# Tuning an antibody against a DUF1904 protein

The target is a DUF1904 domain-containing protein from Gammaproteobacteria. Its binding site is mostly helical, formed by two separate stretches of the chain and a short piece of loop.

Target sequence: MPHIRCRGMQRELVAAISETLVEQLAELTQAPAAHFTIEYIPAEFIATRFGGQAYPFIELFWFDRGQEMQDKAAQLITSVVKATAGNDVDVAIVVQPLARTGYYDNGQHY

Starting antibody Fv: VH: QVQLQESGPGLVKPSETLSLTCTVSGFPILPATLHWVRQAPGKGLEWLGVIFFAGVTIYNTPFTSRLTISVDTSKNQFSLKLSSVTAADTAVYYCARSRDLAFDHWGQGTLVTVSS VL: EIVLTQSPDFQSVTPKEKVTITCRASQSIDESLHWYQQKPDQSPKLLIKHASELISGIPSRFSGSGSGTDFTLTINSLEAEDAATYYCQQAYEWPPTFGQGTKLEIK

Predicted structure:
Amino acid sequence: MPHIRCRGMQRELVAAISETLVEQLAELTQAPAAHFTIEYIPAEFIATRFGGQAYPFIELFWFDRGQEMQDKAAQLITSVVKATAGNDVDVAIVVQPLARTGYYDNGQHY
Amino acid sequence: QVQLQESGPGLVKPSETLSLTCTVSGFPILPATLHWVRQAPGKGLEWLGVIFFAGVTIYNTPFTSRLTISVDTSKNQFSLKLSSVTAADTAVYYCARSRDLAFDHWGQGTLVTVSS
Amino acid sequence: EIVLTQSPDFQSVTPKEKVTITCRASQSIDESLHWYQQKPDQSPKLLIKHASELISGIPSRFSGSGSGTDFTLTINSLEAEDAATYYCQQAYEWPPTFGQGTKLEIK
């Protein structure tokens, strides 16, 4: 189920990090790698703290695993993005924890 | 082809810091999930901690105040530092790689003795 | 953390016998259990993952079964080279933990 949505990044950057990101998060969470989805979302940033310049803005949707695991996941995503995009790049991550009953696969929830 | 090899001093004095290095080959270190596991003489296996991509770590609870695991990707190495050691830290130390939290490759192990 | 209890602690066995080792978890861990073999003065070697999945290159006389809290490692027709200590390990949650070990010796 984990879904990752990437804004403010070039498509090629998202593609370049996707295999590593899925493998590392699957190991961290002990969830099957096949359950992960990564989306590239083209977006025009109108106003930002960087004078309107885009920056990596990443949303993680997953079943809630508590704050400690959430912190580890956010740190991991940040590290993977910076390793490819540059260490000086600011990375923002929003985590959206879901209840299992709030996620439906082919009409049935977990 | 996949290899892990521990190195470091075999003797450490009490209260000092135990420092070990694991050199890896046959797989890229940066995306790997790498662990330290130890085994006191004649005893079972004890997991110490893991390092994920670029420095994200999880440590076993008893070691959180004394243990540091780090990676040097330019040298294909990751390391262990365990501070304030006592005789109870005498063990064979293994580095290992995991997938699905199964330790599929291990180093040969290195004995570290804590003694005056 | 999840405690794994193996049985027996020690067993003296004759070649060609069937050997059974059990591992019991302190809570349900689904099928998230792995088995290792460790021969004297050697590092552990992964035998079975996810309770029953035999690792490539491991002899077919080894098999695993179980789910939930009760797991079994079976060696059909023991060979002398199987004299070793065997460990179960849970992969259900952090930290991963090991059973205390089962030592097999040849009579």
């Amino acid at each position: 189920m984990p879904h990752i949505r990437c804004r403010g990044m070039q498509r090629e950057l998202v593609a370049a990090i996707s295999e590593t990101l899925v493998e590392q998060l699957a190991e961290l969470t002990q969830a099957p790698a096949a359950h992960f989805t990564i989306e590239y979302i083209p977006a025009e940033f109108i106003a930002t703290r960087f004078g309107g310049q885009a920056y990596p803005f990443i949303e993680l949707f997953w079943f809630d695993r508590g704050q400690e695991m959430q912190d580890k996941a956010a740190q991991l995503i940040t590290s993977v993005v910076k390793a490819t995009a540059g260490n000086d790049v600011d990375v923002a991550i929003v985590v959206q924890p879901l209840a299992r009953t709030g996620y439906y696969d082919n009409g049935q929830h977990y | 082809q996949v290899q892990l090899q521990e190195s470091g001093p075999g003797l450490v004095k009490p209260s000092e810091t135990l420092s070990l290095t694991c050199t890896v080959s046959g797989f890229p270190i940066l995306p790997a999930t790498l662990h330290w596991v130890r085994q006191a003489p004649g005893k079972g296996l004890e997991w110490l901690g893991v390092i994920f991509f670029a420095g994200v770590t999880i440590y076993n609870t008893p070691f959180t105040s004394r243990l540091t695991i780090s990676v040097d990707t330019s040298k294909n190495q990751f390391s262990l530092k365990l501070s304030s050691v006592t005789a109870a830290d005498t063990a064979v130390y293994y580095c290992a790689r995991s997938r699905d939290l199964a330790f599929d490759h291990w180093g040969q192990g290195t004995l570290v003795t804590v003694s005056s | 953390e999840i405690v794994l209890t193996q049985s027996p602690d020690f067993q003296s066995v004759t070649p060609k016998e069937k050997v059974t080792i059990t591992c019991r978890a302190s809570q349900s861990i689904d099928e998230s259990l792995h088995w290792y073999q460790q021969k004297p003065d050697q590092s552990p070697k992964l035998l079975i993952k996810h309770a029953s999945e035999l690792i490539s290159g491991i002899p077919s006389r080894f098999s695993g079964s179980g789910s939930g809290t009760d797991f079994t490692l079976t060696i059909n027709s023991l060979e002398a080279e199987d004299a070793a200590t065997y460990y179960c390990q849970q992969a259900y949650e952090w930290p991963p933990t090991f059973g205390q070990g089962t030592k097999l010796e040849i009579k």

Every structure and outcome here is a computed prediction, and none has been measured in the lab. Antibody residues carry H: for the heavy chain or L: for the light chain, while target residues have no prefix. Numbering is sequential along each chain.

At the start, CDR-H1 meets Gln24, CDR-H3 gathers around Glu27, and CDR-L3 reaches Leu28. CDR-H2 spans from those residues to the helix running through Lys72 and Ala83. Each round makes one mutation in the running best.

1. What does H:Phe52→Thr do in CDR-H2? It scores far below the starting design. The phenylalanine ring rests against Glu27 and Leu28, and with threonine the antibody can no longer be placed reliably. A small polar side chain probably cannot cover that patch.

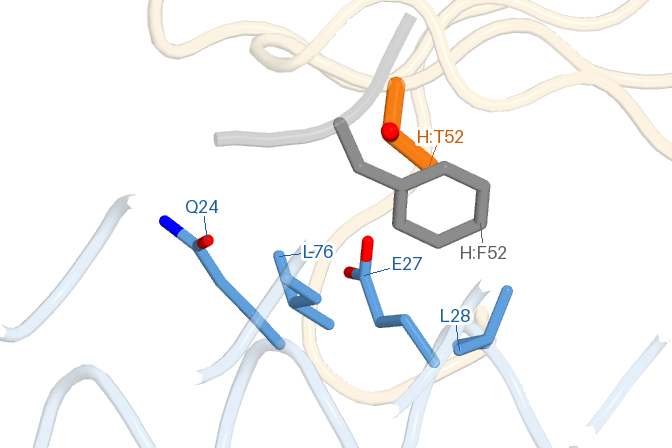
H:Phe52→Thr, with the old side chain in gray, the new one in orange, and target residues Gln24, Glu27, Leu28 and Leu76 in blue. These views use one predicted model apiece and draw its polar contacts as dashes; some don't hold up in repeat predictions, and the text doesn't count them.

2. How does H:Ile58→Gly fare, further along CDR-H2? It is predicted to destabilize the complex severely. Isoleucine lies against Lys72, whose long carbon stem suits a nonpolar neighbor. Glycine has no side chain to offer, and the modelled arrangement becomes uncertain.

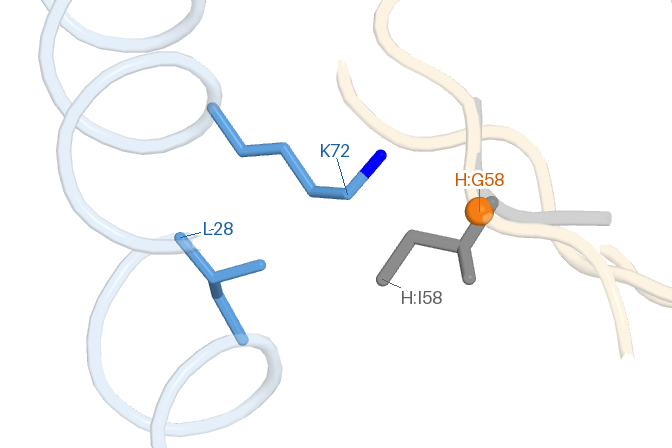
H:Ile58→Gly beside Leu28 and Lys72.

3. What comes of L:Ala91→Ser in CDR-L3? It scores far above the start and becomes the running best. Either residue only grazes Gln30, but the surroundings shift: H:Leu101 settles against Glu27, L:Trp94 meets Gln30, and H:Asp100 no longer sits close to Glu27. The benefit may be indirect, through closer packing and less repulsion between acids.

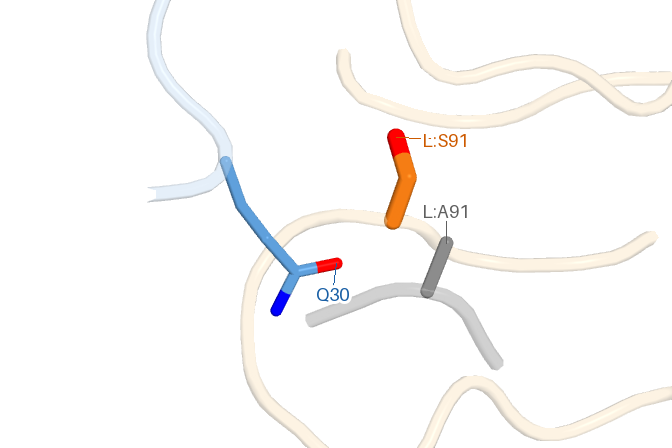
L:Ala91→Ser near Gln30.

4. What happens with L:Trp94→Met in the same loop? It scores below the running best. Tryptophan touches Leu28 and Gln30 and donates a hydrogen bond to the Leu28 backbone. Methionine lacks that ring NH and keeps only the Gln30 contact. New contacts from H:Ile58 to Leu28 and Met69 apparently do not compensate.

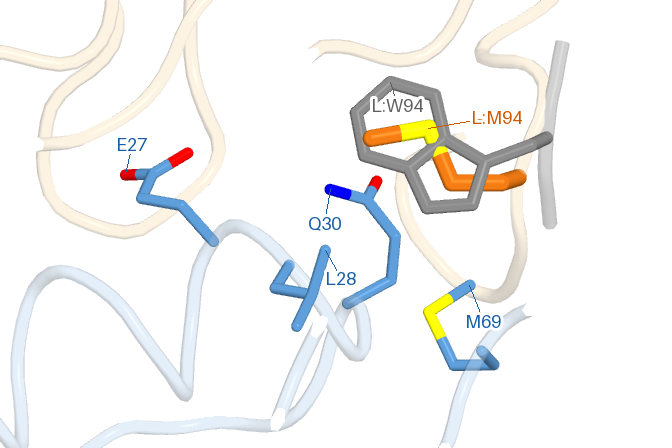
L:Trp94→Met with Glu27, Leu28, Gln30 and Met69.

5. How does CDR-H3 respond to H:Ser98→Asp? The mutation is predicted to destabilize the complex strongly. Serine's hydroxyl hydrogen-bonds to Glu27, whereas aspartate presses a negative charge against it. Repulsion and the lost bond likely outweigh a new backbone hydrogen bond between L:Ser91 and Gln30.

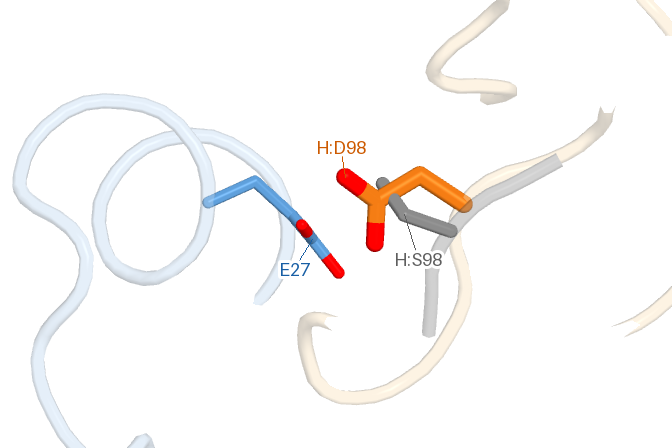
H:Ser98→Asp next to Glu27.

6. What about H:Ile58→Arg in CDR-H2? It scores far below the running best. Arginine touches Lys72 just as isoleucine does, so contacts alone do not explain the drop. One possibility is that a long, positively charged side chain makes a poor neighbor for lysine.

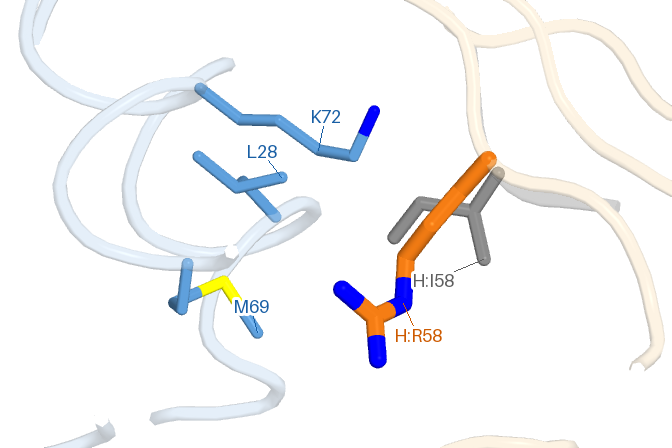
H:Ile58→Arg with Leu28, Met69 and Lys72.

7. Where does H:Ala32→Tyr in CDR-H1 land? It scores below the running best. Alanine hardly reaches Gln24, while tyrosine gains a backbone hydrogen bond to it. However, H:Thr33 loses its own bond to Gln24 and H:Val56 loses contact with Gln75, suggesting that the bulky ring nudges nearby residues out of place.

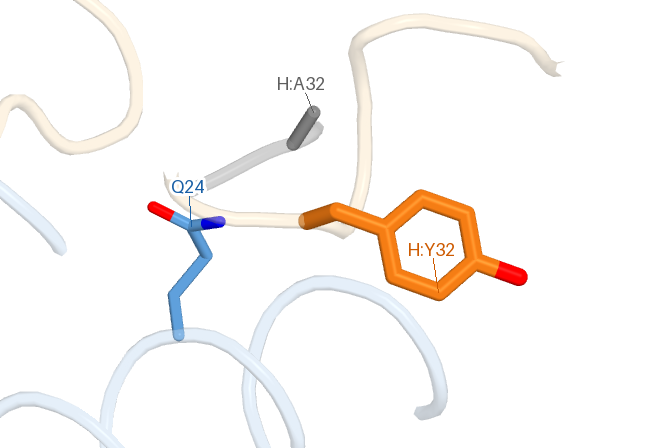
H:Ala32→Tyr beside Gln24.

8. What is the effect of H:Ser98→Gly in CDR-H3? It is predicted to destabilize the complex. Without the hydroxyl, the hydrogen bond to Glu27 disappears and only a faint contact remains. L:Ser91 and L:Trp94 gain hydrogen bonds to Gln30, but these seem not to cover the loss.

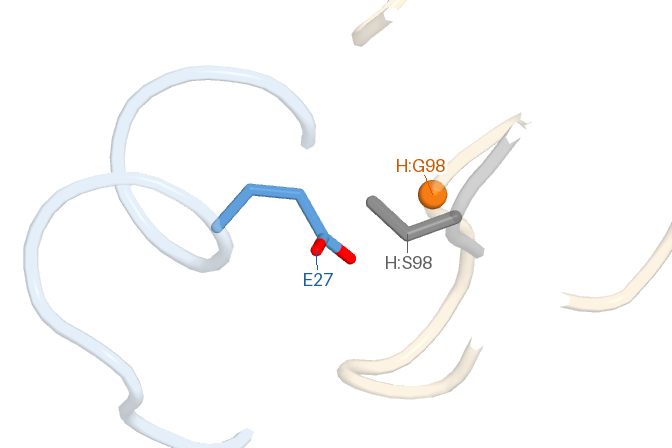
H:Ser98→Gly near Glu27.

9. How does H:Thr57→Ile in CDR-H2 compare? It scores below the running best. The backbone hydrogen bond to Lys72 survives, and H:Arg99 even gains a salt bridge with Glu23. The contacts leave this result unexplained.

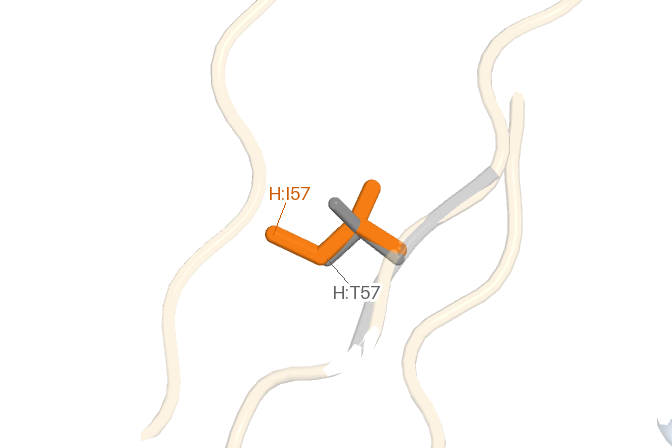
H:Thr57→Ile, with no target residue close enough to be drawn.

10. What follows from H:Phe52→His in CDR-H2? It is predicted to destabilize the complex greatly. Histidine keeps the contacts with Glu27 and Leu28 and adds a hydrogen bond to the Leu28 backbone, so no missing contact accounts for the result. Its smaller, more polar ring may be a poor match for a partly hydrophobic surface.

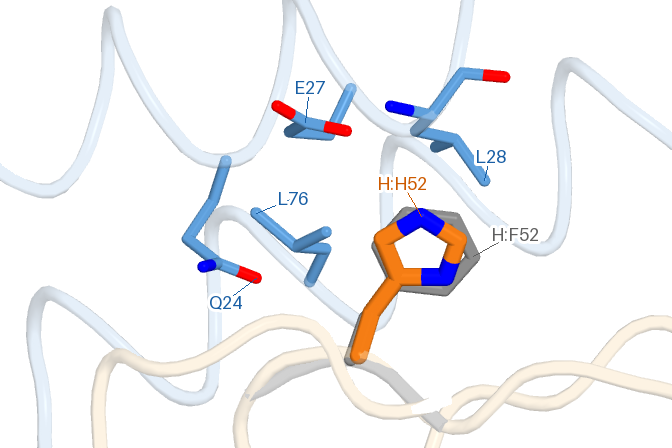
H:Phe52→His among Gln24, Glu27, Leu28 and Leu76.

11. What does H:Ser98→Glu do in CDR-H3? It scores far below the running best. An acid again crowds Glu27 in place of serine's hydrogen bond, and H:Asp100 and H:Leu101 lose their backbone bonds to Glu27 as well. Repulsion probably disrupts the loop's fit, despite a new hydrogen bond from H:Thr33 to Glu27 and a salt bridge from H:Arg99 to Glu23.

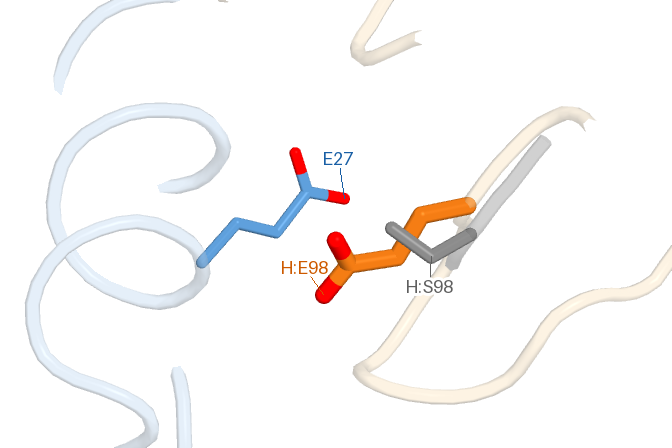
H:Ser98→Glu beside Glu27.

12. How does H:Thr33→Ile play out in CDR-H1? It is predicted to stabilize the complex, and it joins L:Ser91 in the running best. Threonine hydrogen-bonds to Gln24 and touches Glu27, while isoleucine gives up the bond and lies against both. Covering the carbon stems of these polar residues may be worth more than a hydrogen bond that water could also supply.

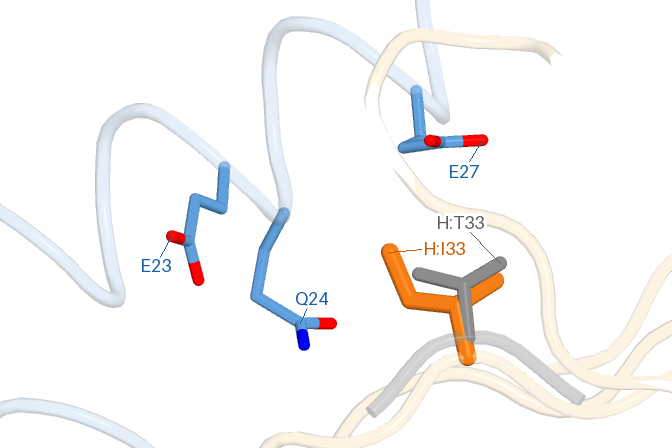
H:Thr33→Ile with Glu23, Gln24 and Glu27.

13. What happens when L:Glu93→Arg reverses a charge in CDR-L3? It scores about level with the running best and is not kept. Glutamate only brushes Gln30, and after the mutation both L:Arg93 and L:Trp94 form backbone hydrogen bonds with it. Neither glutamate nor arginine has a charged target partner here, which may be why the reversal matters little.

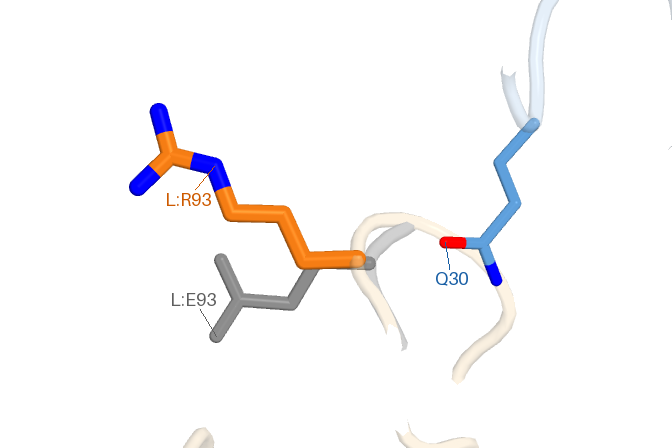
L:Glu93→Arg near Gln30.

14. Where does H:Ala54→Gly in CDR-H2 leave the design? It scores above the running best and is carried forward. Both residues merely skim Ser79, and H:Phe52 loses a contact with Leu76, so the contacts offer no clear reason. Glycine may let the loop turn with less strain.

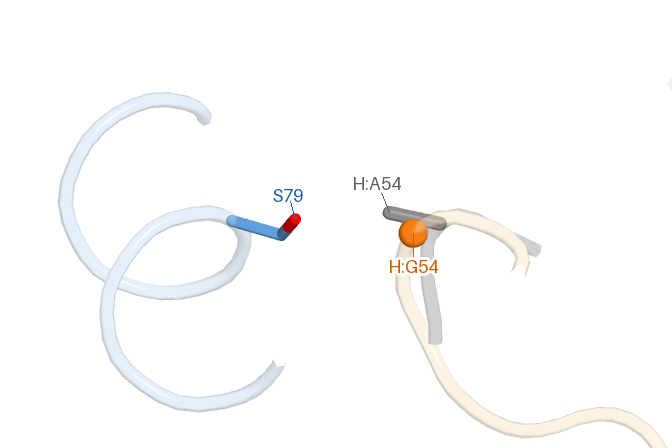
H:Ala54→Gly next to Ser79.

15. What comes of H:Phe52→Val in the same loop? It is predicted to destabilize the complex. The ring's packing against Glu27 and Leu28 gives way to glancing contacts with Gln24, Leu28 and Leu76. Together with threonine and histidine, valine suggests that this position needs both size and nonpolar character.

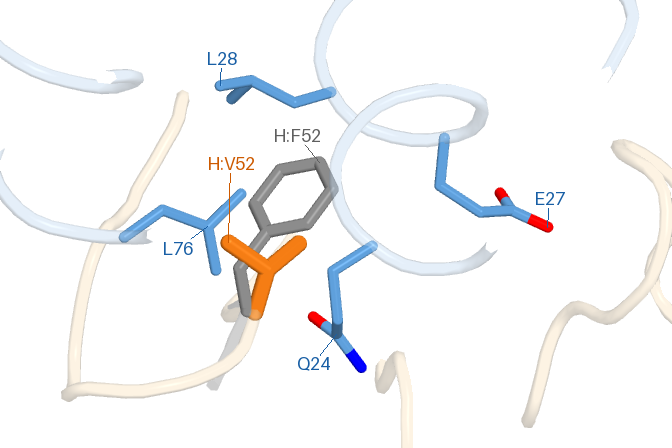
H:Phe52→Val among Gln24, Glu27, Leu28 and Leu76.

16. How does the neighboring H:Phe53→Val fare? It scores below the running best. Phenylalanine reaches across Thr20, Gln24, Ser79, Val80 and Ala83. Valine keeps the backbone hydrogen bond to Gln24 but rests only against Gln24 and Ser79, and is probably too short to fill the space between the helices.

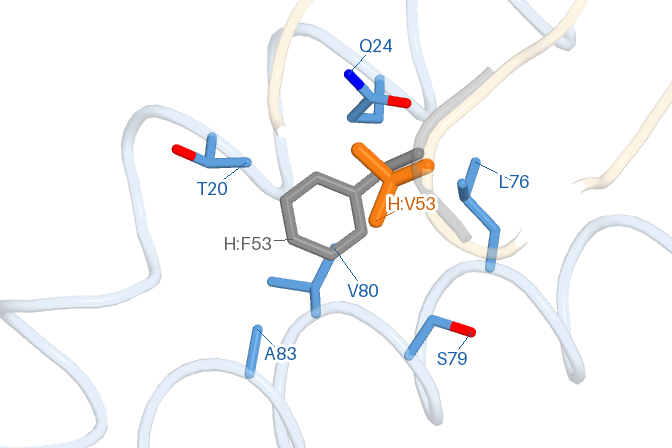
H:Phe53→Val with Thr20, Gln24, Leu76, Ser79, Val80 and Ala83.

The best design overall combines L:Ala91→Ser, H:Thr33→Ile and H:Ala54→Gly. It scores far above the start, and its interface is predicted with confidence.

Final sequence: VH: QVQLQESGPGLVKPSETLSLTCTVSGFPILPAILHWVRQAPGKGLEWLGVIFFGGVTIYNTPFTSRLTISVDTSKNQFSLKLSSVTAADTAVYYCARSRDLAFDHWGQGTLVTVSS VL: EIVLTQSPDFQSVTPKEKVTITCRASQSIDESLHWYQQKPDQSPKLLIKHASELISGIPSRFSGSGSGTDFTLTINSLEAEDAATYYCQQSYEWPPTFGQGTKLEIK

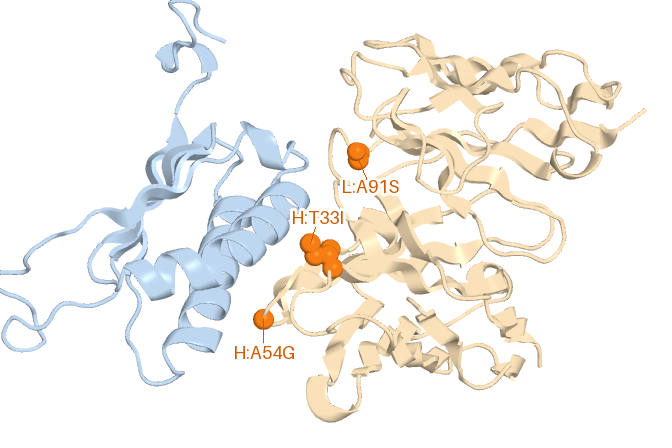
The whole final complex, with the target in pale blue, the antibody in pale orange, and side chains that differ from the start as orange spheres.

Against this target, the predictions favor nonpolar cover over the helices: phenylalanine at H:52 against Glu27 and Leu28, phenylalanine at H:53 between the helices, and isoleucine at H:33 and H:58. They also favor well-placed hydrogen bond donors, with H:Ser98 facing Glu27 and L:Trp94 reaching the Leu28 backbone. Backbone hydrogen bonds with Gln24, Glu27, Gln30 and Lys72 frame these contacts. Serine at L:91, glycine at H:54 and threonine at H:57 are preferred too, perhaps for their effects on loop shape.

The predictions disfavor an acid at H:98, smaller or more polar replacements for H:Phe52, and trimming H:Phe53 or L:Trp94. They also weigh against glycine or arginine at H:58 and a bulky tyrosine at H:32. An extra hydrogen bond or salt bridge is an unreliable guide here, since several variants gain one and still score below the running best.